# Editing an antibody Fv against V-type proton ATPase subunit F

The target is the probable V-type proton ATPase subunit F of Caenorhabditis elegans. Its site combines a helical face with neighbouring loops, and the binder is an antibody Fv.

Target sequence: MASAAKGKILAVIGDEDTVVGFLLGGVGELNKARKPNYLIVDKQTTVQEIEEAFNGFCARDDIAIILINQHIAEMIRYAVDNHTQSIPAVLEIPSKEAPYDPSKDSILNRARGLFNPEDFR

Starting Fv: VH: QVQLVQSGAEVKKPGASVKVSCKASGYTFTDNYVHWVRQAPGQGLEWMGYINPEDGRAKYNEKFKGKATMTSDTSASTAYMELSSLRSDDTAVYYCARKSADSGNAFAYWGQGTTVTVSS VL: DIVMTQSPSTLSASVGDRVTITCKASQSISDYLAWYQQKPGKAPKLLISDADSLESGVPSRFSGSGSGTEFTLTISSLQPDDFATYFCQQVLYLPYTFGQGTKLEIK

Numbering runs sequentially along each chain, without an antibody numbering scheme. The target's helical face extends from Gln48 to Ala59. Its loops contribute Lys6, Lys8 and the stretches Ala33–Lys35, Arg60–Asp62 and Thr84–Pro88.

All structures and all shifts in binding described here are computed, with no experimental confirmation. Each candidate is built on and compared with the current lead, which at first is the starting Fv.

## Heavy-chain Ala101 to Ile

Changing heavy-chain Ala101 to Ile in CDR-H3 is predicted to be harmful. Alanine rests against target Arg34 and Asp62, whereas the isoleucine candidate cannot be placed reliably on the target. A branched hydrocarbon may fit poorly beside these charged residues, but there is no dependable structure to check that idea against. The starting Fv remains the current lead.

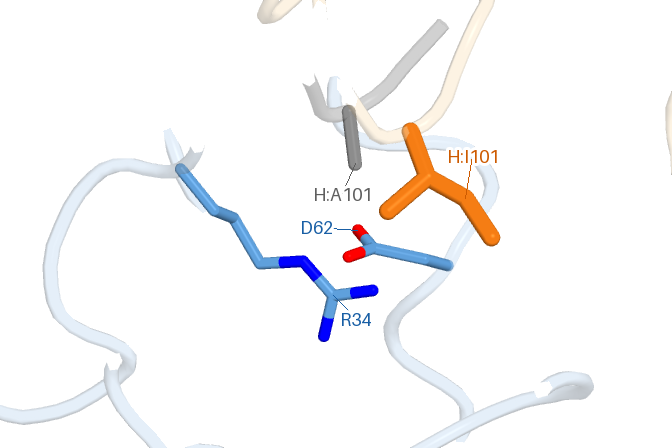
Heavy-chain Ala101 to Ile, with the old side chain in gray, the new one in orange, and target Arg34 and Asp62 in blue. Throughout, dashed lines are the polar contacts of just the one model drawn; only those that persist from model to model count as bonds in the text.

## Heavy-chain Lys99 to Ile

The candidate with heavy-chain Lys99 to Ile, also in CDR-H3, is a poorer predicted binder than the current lead. Lysine donates a hydrogen bond to the backbone of target Ala59 and lies against target Asp61, where its positive charge is well suited. Isoleucine offers neither a donor nor a charge, which may be why the modelled complex becomes uncertain. The edit is dropped.

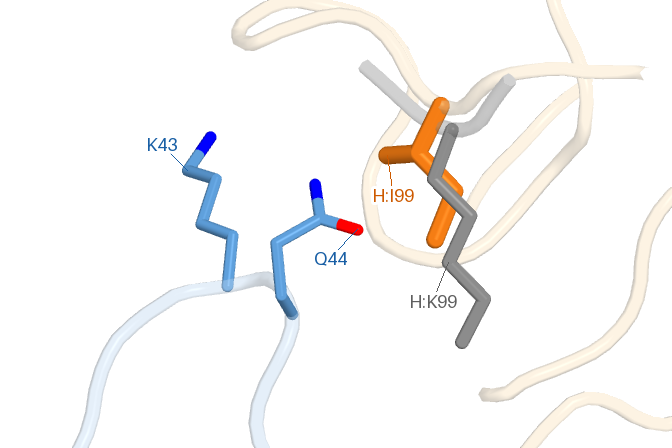
Heavy-chain Lys99 to Ile, with the old binder overlaid on the new pose and target Lys43 and Gln44 drawn.

## Heavy-chain Lys99 to Gln

Heavy-chain Lys99 to Gln scores below the current lead. Lysine's contacts with target Ala59 and Asp61 give way to a complex with no well-defined arrangement. Glutamine can donate hydrogen bonds but is shorter and neutral, so polarity alone seems insufficient here. Lysine stays.

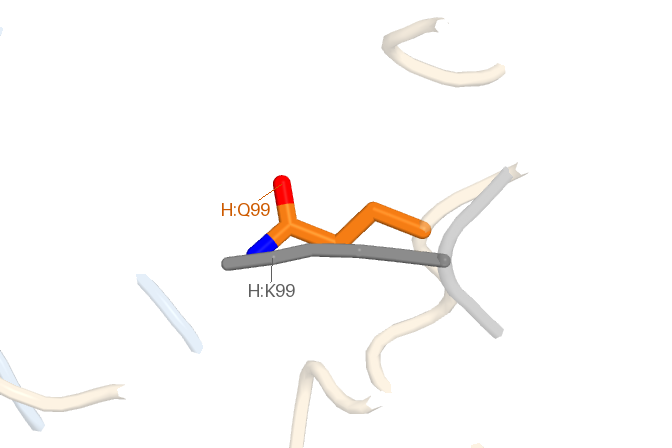
Heavy-chain Lys99 to Gln, with the old binder overlaid on the new pose and no target residue near enough to draw.

## Heavy-chain Ala101 to Ser

With heavy-chain Ala101 to Ser, the Fv is probably a poorer predicted binder. Serine adds only a hydroxyl to the methyl that meets target Arg34 and Asp62, yet the Fv's placement becomes unreliable. Bulk is therefore an unlikely common cause for the serine and isoleucine results, and the contacts supply no other. Alanine is retained.

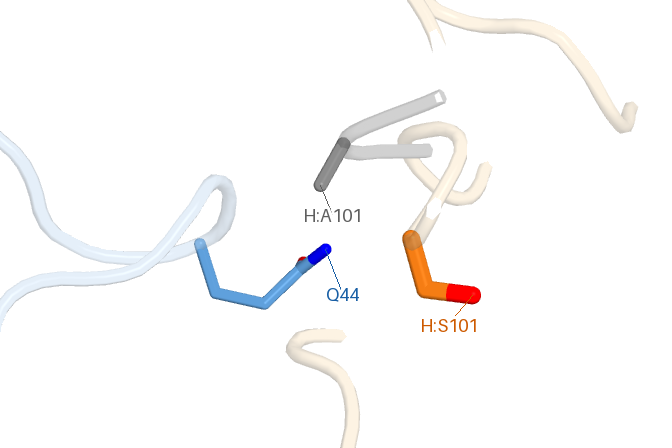
Heavy-chain Ala101 to Ser, with the old binder superimposed on the new pose and target Gln44 shown.

## Light-chain Tyr96 to Phe

In CDR-L3, light-chain Tyr96 to Phe is predicted to be helpful. Tyrosine sits against target Ala59 and hydrogen-bonds to its backbone. Phenylalanine keeps the ring contact and gives up the bond.

A buried hydroxyl must repay the cost of leaving water, and this one may not, especially as heavy-chain Lys99 already bonds to the backbone of the same target residue. This candidate becomes the current lead.

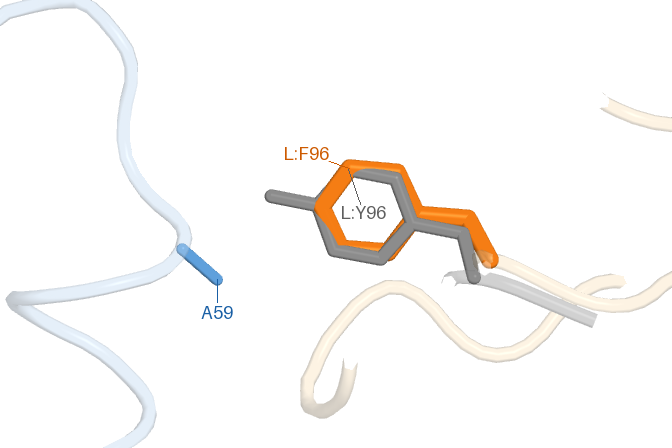
Light-chain Tyr96 to Phe beside target Ala59.

## Light-chain Asp50 to Tyr

The candidate carrying light-chain Asp50 to Tyr in CDR-L2 scores far below the current lead. Aspartate lies against target Lys35 and forms a salt bridge with it, while tyrosine leaves no trustworthy model of the complex. The edit removes a complementary charge and adds a large ring, and either could be responsible. It is not carried forward.

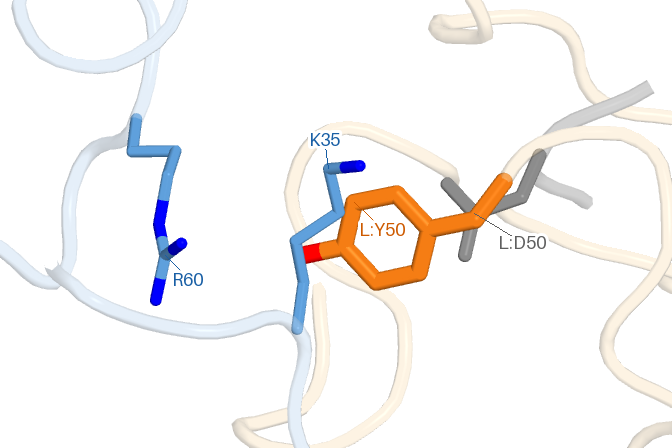
Light-chain Asp50 to Tyr, shown with target Lys35 and Arg60.

## Heavy-chain Tyr33 to Arg

Heavy-chain Tyr33 to Arg in CDR-H1 gives a better predicted binder. Tyrosine simply leans on target Asp61. Arginine keeps that contact, adds a salt bridge and bonds to Asp61 through its own backbone. It also hydrogen-bonds to the backbone of target Cys58, Ala59 and Ile87. A long, positive side chain rich in donors appears well matched to an acid surrounded by backbone carbonyls.

The surroundings adjust too. Heavy-chain Asn32 now meets target Asp61, and heavy-chain Glu54 pairs with target Lys8 and contacts Ile87. Hydrogen bonds from heavy-chain His35 to target Asp61 and from heavy-chain Arg57 to target Ser86 disappear, as does the contact of heavy-chain Lys99 with Asp61. The current lead now carries heavy-chain Arg33 alongside light-chain Phe96.

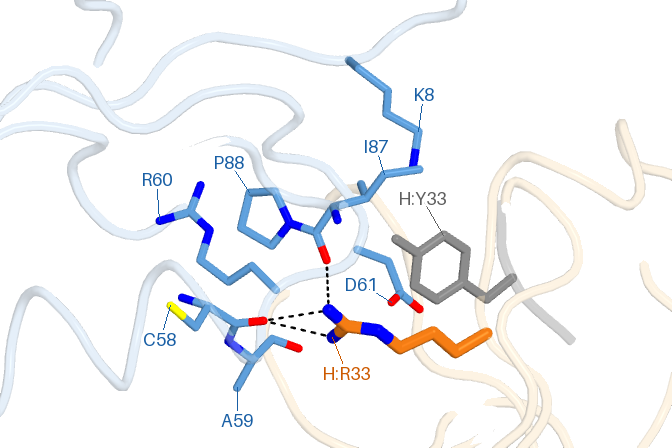
Heavy-chain Tyr33 to Arg among target Lys8, Cys58, Ala59, Arg60, Asp61, Ile87 and Pro88.

## Heavy-chain Lys99 to Gly

The prediction for heavy-chain Lys99 to Gly is that it is probably harmful. In the current lead, lysine still bonds to the backbone of target Ala59. Glycine makes no consistent contact, and the Fv sits differently on the target. As with isoleucine and glutamine, losing the long, charged donor is a plausible cause, and glycine may also loosen the loop. Lysine is kept.

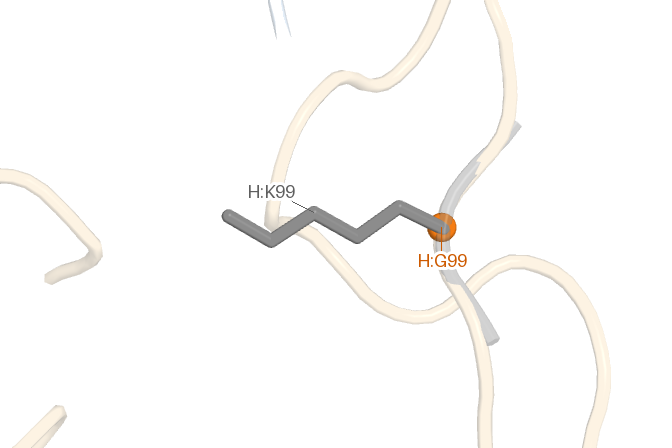
Heavy-chain Lys99 to Gly, with the old binder superimposed on the new pose and no target residue within drawing range.

## Heavy-chain Asn52 to Leu

Editing heavy-chain Asn52 to Leu in CDR-H2 yields a poorer predicted binder. Asparagine only grazes target Ile87, while leucine settles against both Gln85 and Ile87. Heavy-chain Asp31 also gains a salt bridge to target Lys8, and heavy-chain Glu54 a hydrogen bond to target Ser86.

However, heavy-chain Arg33 loses its bonds to the backbone of target Cys58 and Ala59, and heavy-chain Asn32 no longer rests on target Asp61. The added packing seems to disturb a more valuable polar network nearby. The current lead is unchanged.

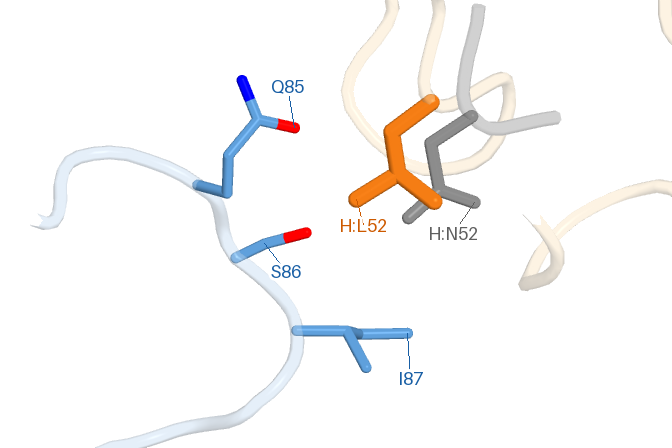
Heavy-chain Asn52 to Leu next to target Gln85, Ser86 and Ile87.

## Heavy-chain Ala101 to His

Heavy-chain Ala101 to His is predicted to be harmless, scoring about level with the current lead. Alanine by now makes only marginal contact with target Arg34, whereas histidine lies against target Asp61 and Asp62. Hydrogen bonds also appear from heavy-chain Asn105 to the backbone of target Arg60 and from light-chain Tyr93 to target Gln48. This background apparently has room for a ring, but the extra contacts bring no clear benefit, and the edit is left out.

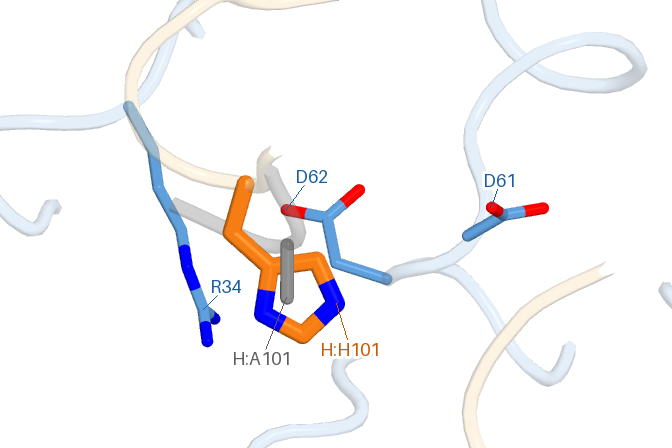
Heavy-chain Ala101 to His with target Arg34, Asp61 and Asp62.

## Heavy-chain Asn105 to Trp

In CDR-H3, heavy-chain Asn105 to Trp is predicted to be very harmful. Asparagine brushes target Gly56, Ala59 and Arg60 around the end of the helix. With tryptophan, no binding arrangement is predicted with any assurance. Light contact need not mean spare room, and the large indole may keep the surfaces from closing together. Asparagine stays.

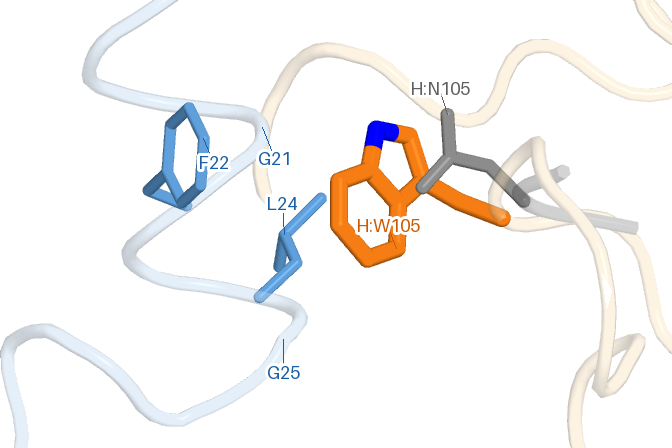
Heavy-chain Asn105 to Trp, with the old binder overlaid on the new pose and target Gly21, Phe22, Leu24 and Gly25 drawn.

## Heavy-chain Lys59 to Ser

The candidate with heavy-chain Lys59 to Ser in CDR-H2 scores slightly above the current lead. Lysine skims target Thr84 and Gln85, and serine keeps only a faint contact with Gln85. Elsewhere, light-chain Tyr93 gains a hydrogen bond to target Glu51. The local contacts do not explain the small gain, which may come from a subtle shift in how the Fv sits. Serine is carried into the current lead.

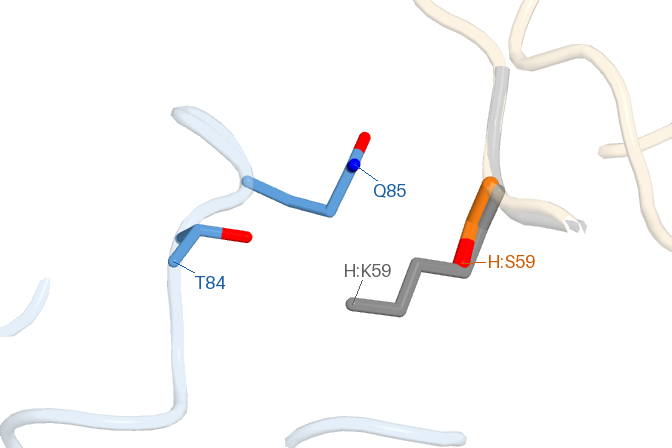
Heavy-chain Lys59 to Ser near target Thr84 and Gln85.

## Heavy-chain Ala101 to Arg

Heavy-chain Ala101 to Arg makes neither a better nor a poorer predicted binder. Alanine is just within reach of target Asp62, while arginine contacts it more fully and hydrogen-bonds to the backbone of target Gly7. Heavy-chain Asp102 gains a salt bridge with target Arg34, and light-chain Ser28 a hydrogen bond to target Gln48. The cost of ordering and desolvating a long side chain may offset these gains. The current lead keeps alanine.

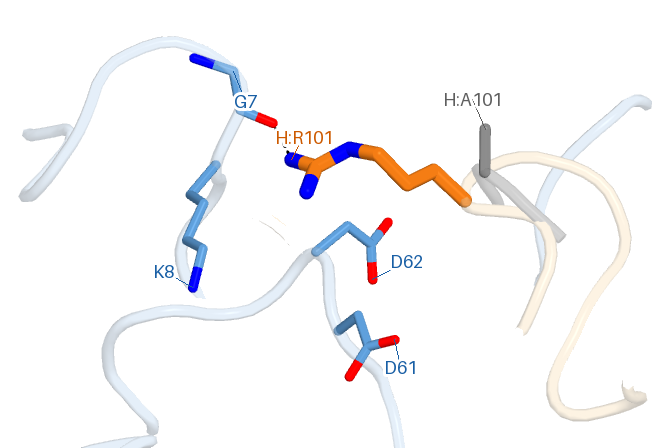
Heavy-chain Ala101 to Arg with target Gly7, Lys8, Asp61 and Asp62.

## Heavy-chain Glu54 to Ala

With heavy-chain Glu54 to Ala in CDR-H2, the candidate scores about the same as the current lead. Glutamate forms a salt bridge with target Lys8 and lies along Ile87, which alanine hardly reaches. Heavy-chain Arg33 loses its bond to the Ile87 backbone, heavy-chain Asp55 loses its packing there, and the salt bridge from light-chain Asp50 to target Lys35 breaks.

In exchange, heavy-chain Asp55 bonds to the backbone of target Ser86, while heavy-chain Arg57 bonds to that of target Thr84 and rests on Gln85. These new contacts may compensate for the losses. The edit is not adopted.

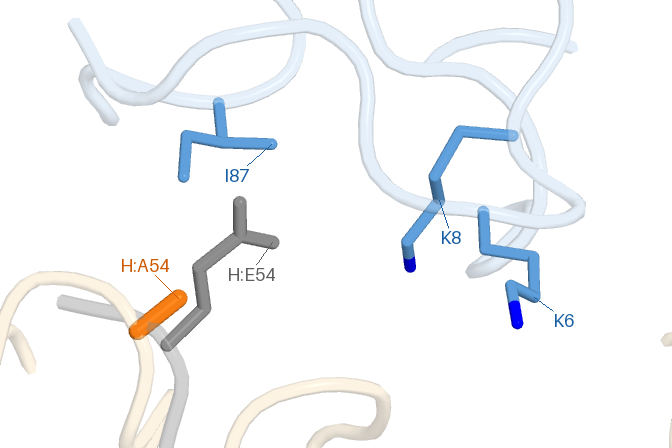
Heavy-chain Glu54 to Ala with target Lys6, Lys8 and Ile87.

## The resulting Fv

The best design of the series combines light-chain Tyr96 to Phe, heavy-chain Tyr33 to Arg and heavy-chain Lys59 to Ser. It is a far better predicted binder than the starting Fv, and its interface is modelled with moderate confidence.

Final Fv: VH: QVQLVQSGAEVKKPGASVKVSCKASGYTFTDNRVHWVRQAPGQGLEWMGYINPEDGRASYNEKFKGKATMTSDTSASTAYMELSSLRSDDTAVYYCARKSADSGNAFAYWGQGTTVTVSS VL: DIVMTQSPSTLSASVGDRVTITCKASQSISDYLAWYQQKPGKAPKLLISDADSLESGVPSRFSGSGSGTEFTLTISSLQPDDFATYFCQQVLYLPFTFGQGTKLEIK

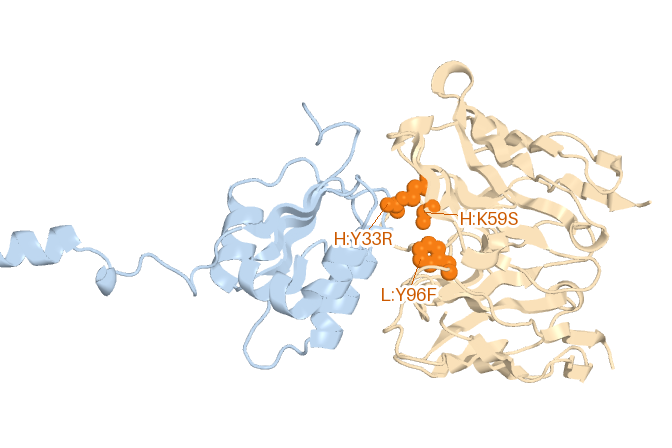
The whole final complex, with the target in pale blue, the binder in pale orange and the side chains that differ from the start as orange spheres.

## What this target wants from a binder

The predictions favor long, positive hydrogen-bond donors facing target Asp61 and the backbone around Ala59, a role filled by heavy-chain Arg33 and Lys99. At light-chain position 96 they prefer phenylalanine to tyrosine, and at heavy-chain position 59 they slightly prefer serine to lysine.

In the final model, light-chain Asp31, Tyr32 and Asp50 surround target Lys35 with acids and a ring, although the Asp50 salt bridge itself appears dispensable when other contacts form. Light-chain Ser28, Leu92 and Tyr93 cover the target helix, but no edit tests them.

The predictions argue against replacing heavy-chain Lys99, against large aromatics at light-chain 50 or heavy-chain 105, and against leucine at heavy-chain 52. Heavy-chain 54 accepts either glutamate or alanine. Alanine suffices at heavy-chain 101: histidine and arginine are tolerated in later backgrounds, while isoleucine and probably serine are disfavored in the starting one. Overall, the predictions favor preserving the polar network around target Ala59 and Asp61 over simply adding contacts.